A tyrosine near the N terminus of the CRISPR-associated endoribonuclease Cas2 offers its aromatic ring to a binder, within a site made largely of β-strands where hydrophobic side chains lie alongside glutamates. Cas2 is the target here, and the binder is a 118-residue nanobody. All the structures and binding effects described are computed, and none is measured.

The target sequence is: MYVLIVYDVEEKRVAKVNKFLKTYLNWVQNSVFEGELTEAQLNRIVLWFKGHLDLECDSVLIYTASSEKWLSKRVIGVEKNSTDNIL

The starting nanobody is: EVQLVESGGGLVQAGGSLRLSCAASGFTSSSLYEGWYRQAPGKQRVVVASIFIFGVTEYPDSVKGRFTISRDNAKNTVYLQMNSLKPEDTAVYYCAKIFADRPRRDHWGQGTQVTVSS

Modelled complex:
């Protein structure tokens, strides 16, 4: 499956998240990554976020383009306004 | 505000072809994602083609080899070429985009009807 990941995390965690995502995905810009993942890889990424982020203040949005469903949105942590363009 | 407008739908015989267009108006940035979706009566909306900023395309098996997504960045327009159309392709077709300057906000068109008769 092909995914687009957008994150907004506290500055002290930005470098760690960036380094982690580079092992799975391609950097697009700012806090945006995309690439091909298996379901197992996506699950590992989700578990990593839950273990390393502060879910009270960090926010991750995952878009998935699956062949059998419309563009799925999944939020980990704080839900952010979709009009937020500070990246 | 960005508006997406689909066009090119209509009535076509089985085995025929149509080309859908989706134009964005207003001030826009580069697209991180552009896609085509369809909704048949009584069904949920499903993806039929996706294109990402690096040019990666995705298609479900039901349309792979028959449908092709393409884009013209100079015109802010994404296309869906539909060949070898079947009655089961009858649906309202929607375009969707995610822009690089607002990556948390997806935009959707109003839809265009495609009807494939046998």

Residues are numbered sequentially along each chain, without an antibody numbering scheme. In the starting model, the binder's CDR2 loop covers target Tyr2, Val28 and Glu34, while CDR1 meets Leu4, Val32 and Leu71. CDR3 lies along target Ser59, Leu61 and Tyr63, and the framework leans on the loop around Trp70. Each mutant is made from, and compared with, the best design so far, called the reference.

The first mutant carries Asp101Pro in CDR3, and interaction with the target is predicted to be strongly disfavoured. Binder Asp101 has no persistent partner on the target, yet with proline there the nanobody cannot be placed reliably. Lost contacts do not explain this. Proline restricts the backbone and removes an amide hydrogen, so it may distort the loop that presents the neighbouring residues.

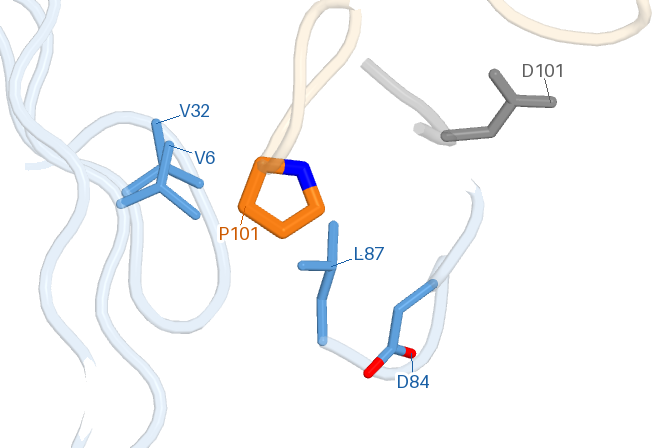
Asp101Pro is overlaid on the reference pose, with the old side chain in gray, the new one in orange, and target Val6, Val32, Asp84 and Leu87 in blue. Throughout, dashed lines are the polar contacts of just the one model drawn; some don't hold up in repeat predictions, and the text doesn't count them.

With Glu58Arg in CDR2, modelling suggests that the binder roughly retains its affinity. The glutamate rests against target Tyr2 and lies near the similarly charged Glu36. Arginine turns that repulsion into a salt bridge but gives up the tyrosine contact, and the effects may cancel. The starting design remains the reference.

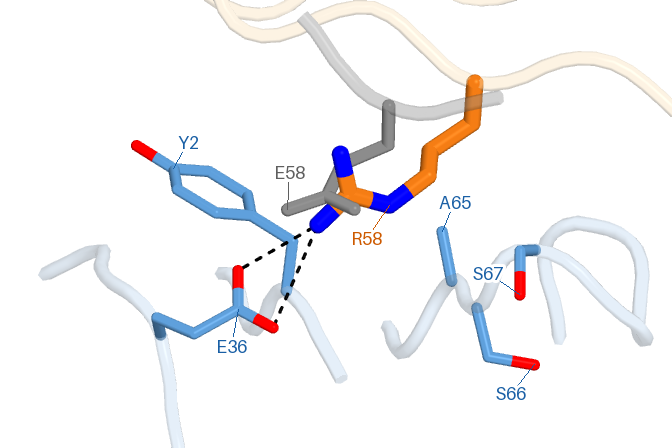
Glu58Arg is shown with target Tyr2, Glu36, Ala65, Ser66 and Ser67.

It would seem that Leu32Asp, in CDR1, leaves predicted affinity far lower. The leucine nestles against target Leu4 and Val32, whereas the mutant has no dependable binding mode. A carboxylate in this place would have to shed water with no polar partner to compensate, which is a likely reason for the loss.

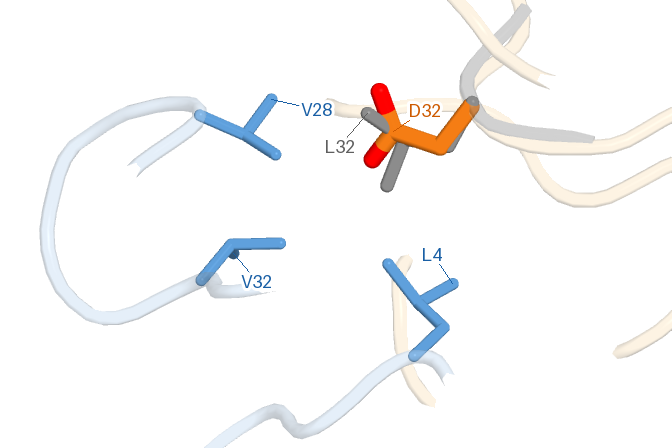
Leu32Asp is superimposed on the reference pose beside target Leu4, Val28 and Val32.

The mutant combining Phe52Thr in CDR2 with Ala100Tyr in CDR3 is predicted to be a much weaker binder. Binder Phe52 spreads across target Tyr2, Glu34 and Ala65, while Ala100 only grazes target Gln29. The model finds no convincing complex for the pair. Threonine may cover too little surface, or tyrosine may crowd its surroundings, but the substitutions cannot be judged separately.

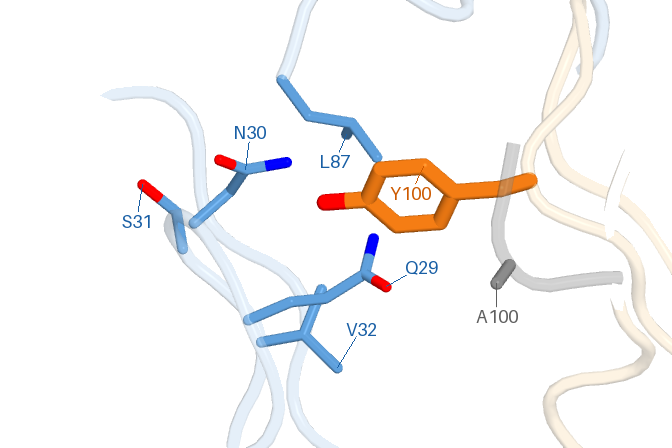
Ala100Tyr is laid onto the reference pose near target Gln29, Asn30, Ser31, Val32 and Leu87.

For Phe54Ile in CDR2, the computed verdict is about neutral for binding. Isoleucine touches target Val28 and Glu34 just as phenylalanine does, suggesting that this contact does not need an aromatic ring. Elsewhere, binder Phe52 leaves target Ala65, and binder Arg104 loses its hydrogen bond to the backbone of target Val6. The substitution is not kept.

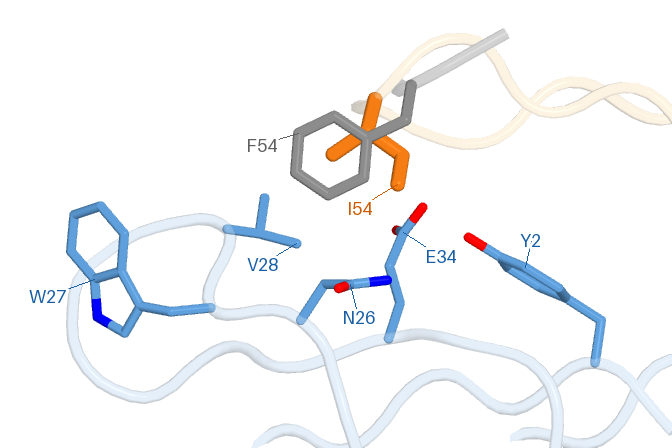
Phe54Ile appears with target Tyr2, Asn26, Trp27, Val28 and Glu34.

The call for Val56Trp, also in CDR2, is that predicted binding is up. Valine reaches only target Tyr2, while tryptophan lies against both Tyr2 and Glu36. Its broad indole probably helps by covering more surface, since even a glutamate has a hydrocarbon stem to lean on.

The surroundings adjust too. The backbone of binder Phe54 gains a hydrogen bond to target Glu34, and binder Glu58 meets target Ser66 and no longer sits near the charge of Glu36. In the framework, Val47 replaces Tyr37 against target Trp70. This mutant becomes the reference, and Trp56 is carried forward.

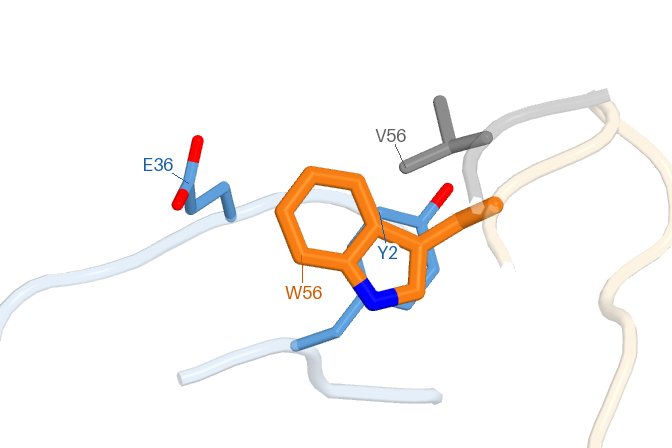
Val56Trp is shown beside target Tyr2 and Glu36.

Under Phe52Ile, interaction with the target is expected to be heavily disfavoured. In the new reference, this CDR2 ring contacts target Tyr2, Leu4 and Ala65, but with isoleucine the binder's placement becomes uncertain. Position 52 is now changed alone, and hydrophobicity is evidently not enough. A side chain that branches close to the backbone probably cannot reproduce the ring's reach and flat face.

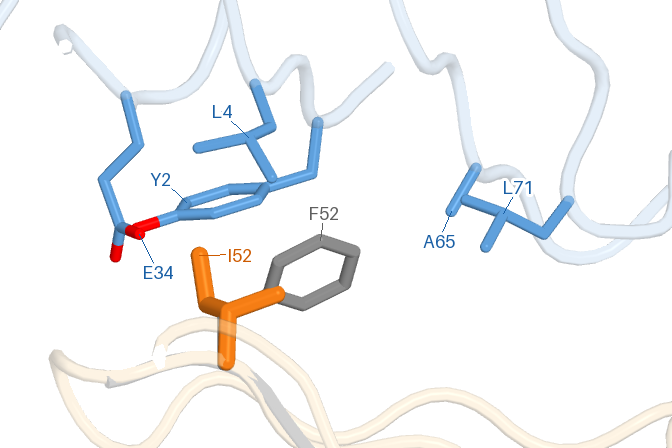
Phe52Ile is overlaid on the reference pose among target Tyr2, Leu4, Glu34, Ala65 and Leu71.

Modelling suggests that, upon Trp56Ser, the binder loses a great deal of affinity. Tryptophan covers target Tyr2 and Glu36, and the serine mutant yields no trustworthy arrangement of the chains. Being small and polar, serine presumably supplies neither the broad cover of tryptophan nor the modest nonpolar contact of the original valine.

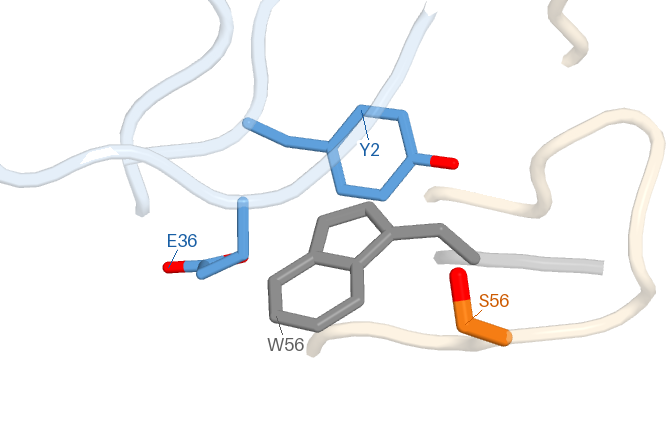
Trp56Ser is drawn with target Tyr2 and Glu36.

Ile98Val, in CDR3, appears to leave computed affinity lower. Isoleucine spans target Tyr63 and Leu87, whereas valine, one carbon shorter, keeps only Tyr63. Binder Arg45 gains contact with target Trp70, and the backbone of binder Pro103 gains a hydrogen bond to Tyr63, but these apparently do not repay the lost reach. The reference keeps Ile98.

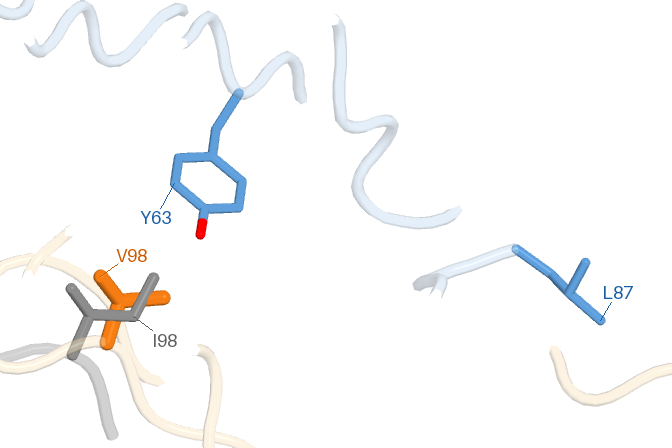
Ile98Val is shown with target Tyr63 and Leu87.

As a variant of the reference, Arg105Glu in CDR3 is a stronger predicted binder. The arginine merely brushes target Thr83 and the glutamate has no lasting contact, so direct interactions do not account for the gain. Reversing the charge may alter the loop's shape or the wider electrostatics.

Elsewhere, binder Tyr37 gains a hydrogen bond to the backbone of target Leu87, and binder Val47 meets target Lys69. Binder Glu58 releases target Ser66 and Ser67, and binder Trp108 leaves target Ile86. Glu105 joins Trp56 in the reference.

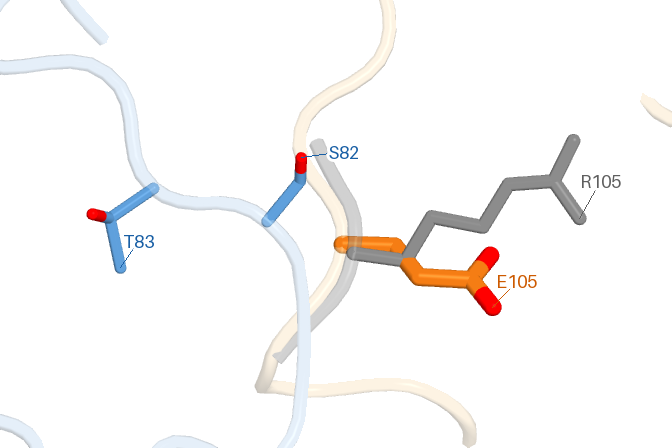
Arg105Glu appears near target Ser82 and Thr83.

For Leu32Tyr in CDR1 together with Trp56Leu in CDR2, the modelled verdict is severely destabilizing for binding. In the reference, Leu32 fits against target Leu4 and Val32, and Trp56 against target Tyr2 and Glu36. The mutant has no well-defined bound position. Tyrosine could be too bulky for its patch and leucine too small for its own, although either alone might be responsible.

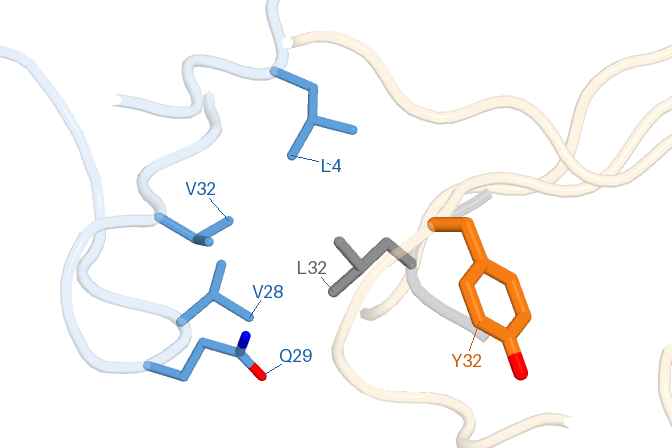
Leu32Tyr is superimposed on the reference pose near target Leu4, Val28, Gln29 and Val32.

For the adjacent CDR2 substitutions Ile53Ser and Phe54Leu, the prediction is that binding goes up. Position 53 trades a nonpolar contact with target Val28 for a hydrogen bond from its backbone to target Glu34. Leu54 preserves the phenylalanine's contacts with target Asn26, Val28 and Glu34, including its own backbone hydrogen bond to Glu34. The smaller pair may let the loop settle more comfortably against the strands.

Binder Ser30 also gains a hydrogen bond to target Gln29, and binder Phe52 gains contact with target Leu4. In exchange, binder Val47 leaves target Trp70, and binder Ala100 and Arg104 lose hydrogen bonds to target Gln29 and the Ser59 backbone, respectively. This comparison cannot divide the credit, and both substitutions enter the reference.

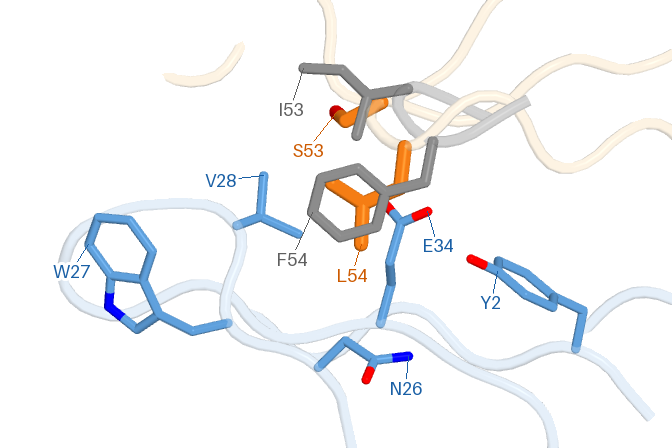
Ile53Ser and Phe54Leu are shown with target Tyr2, Asn26, Trp27, Val28 and Glu34.

Under Leu54Phe, which restores the ring while keeping Ser53, interaction is predicted to be strongly disfavoured. The contacts do not reveal why: phenylalanine meets the same target Asn26, Val28 and Glu34, and binder Ser53 even adds a hydrogen bond to Glu34. Leucine therefore matters in this setting, perhaps through a subtler fit. Because isoleucine and phenylalanine fare alike in the starting design, the preference may depend on the neighbours or on leucine's particular shape. Leu54 stays.

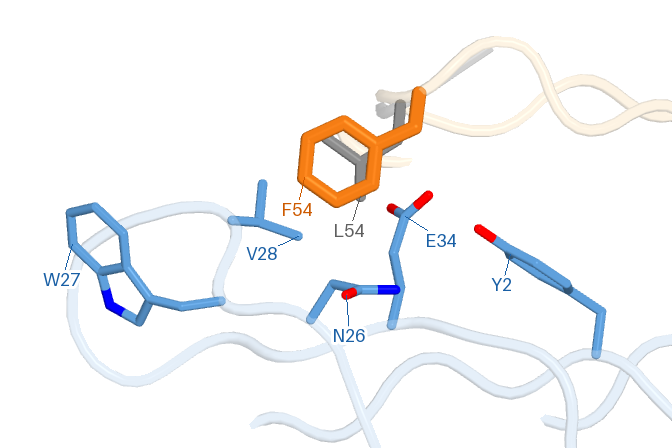
Leu54Phe is drawn among target Tyr2, Asn26, Trp27, Val28 and Glu34.

With Trp56Gly, modelling suggests a large loss of affinity. Glycine hardly reaches target Tyr2 and leaves Glu36 without the indole against it. Binder Glu58 now contacts target Tyr2 and Ala65, but again approaches the negative charge of Glu36, and binder Ser30 loses its hydrogen bond to target Gln29. Together with the valine and serine results, this points to a benefit from broad side-chain cover at position 56.

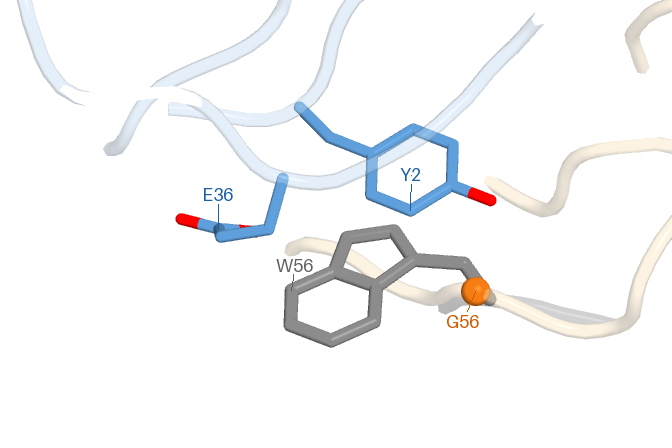
Trp56Gly appears beside target Tyr2 and Glu36.

It would seem that Phe52Tyr with Tyr59Thr, both in CDR2, leaves modelled affinity far lower. Binder Phe52 is surrounded by target Tyr2, Leu4, Ala65 and Leu71, while binder Tyr59 makes no regular contact. The mutant cannot be positioned with confidence. An added hydroxyl may be unwelcome in that mostly nonpolar setting, but replacing Tyr59 could also disturb the nanobody's own structure, so the cause remains open.

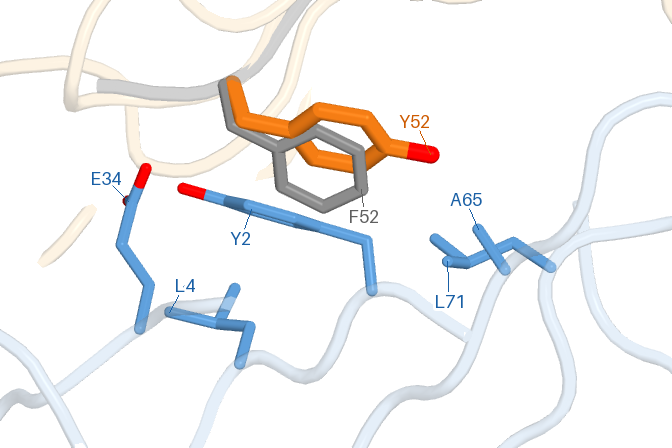
Phe52Tyr is laid onto the reference pose among target Tyr2, Leu4, Glu34, Ala65 and Leu71.

The CDR3 mutant Asp106Met is predicted to bind about as effectively as the reference. Aspartate lies against target Ile86, whereas methionine touches target Leu71, and binder Arg45 picks up target Trp70. This looks like an even exchange of contacts, despite the more hydrophobic side chain. The reference keeps Asp106.

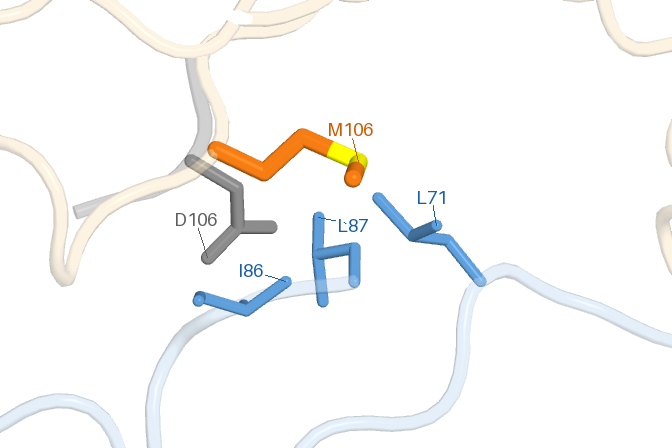
Asp106Met is shown with target Leu71, Ile86 and Leu87.

The best design overall carries Ile53Ser, Phe54Leu, Val56Trp and Arg105Glu. It is predicted to bind far better than the starting nanobody, and its interface is modelled with confidence.

Its sequence is: EVQLVESGGGLVQAGGSLRLSCAASGFTSSSLYEGWYRQAPGKQRVVVASIFSLGWTEYPDSVKGRFTISRDNAKNTVYLQMNSLKPEDTAVYYCAKIFADRPREDHWGQGTQVTVSS

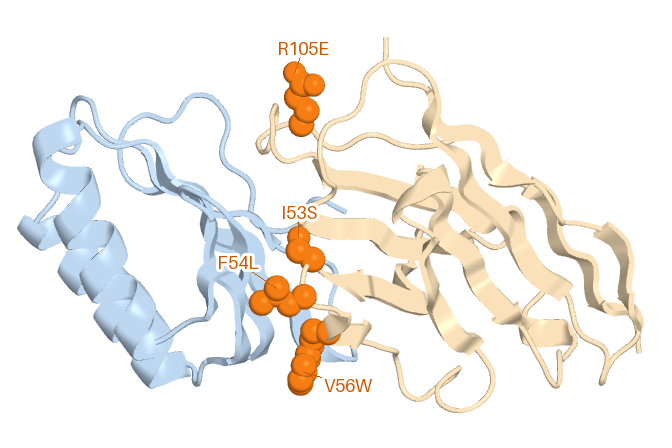
The whole final complex shows the target in pale blue and the binder in pale orange, with side chains that differ from the start as orange spheres.

For this target, the predictions favour closely fitted nonpolar side chains across the strands. Around target Tyr2, they favour phenylalanine at binder position 52 and tryptophan at 56, where the indole also reaches target Glu36. Between them, binder Ser53 and Leu54 are favoured together, with the leucine against target Val28 and both backbones hydrogen bonded to target Glu34. Binder position 32 suits a leucine facing target Leu4 and Val32, and position 98 an isoleucine long enough to span target Tyr63 and Leu87. Glutamate is preferred to arginine at binder position 105, although it has no stable partner.

On the binder, the predictions argue against aspartate at 32, isoleucine in place of the ring at 52, phenylalanine at 54 beside Ser53, small residues at 56, a shorter side chain at 98 and proline at 101. A salt bridge from position 58 or a methionine at 106 brings no clear computed benefit, so the priority is the shape of the side chains that cover target Tyr2 and its hydrophobic neighbours.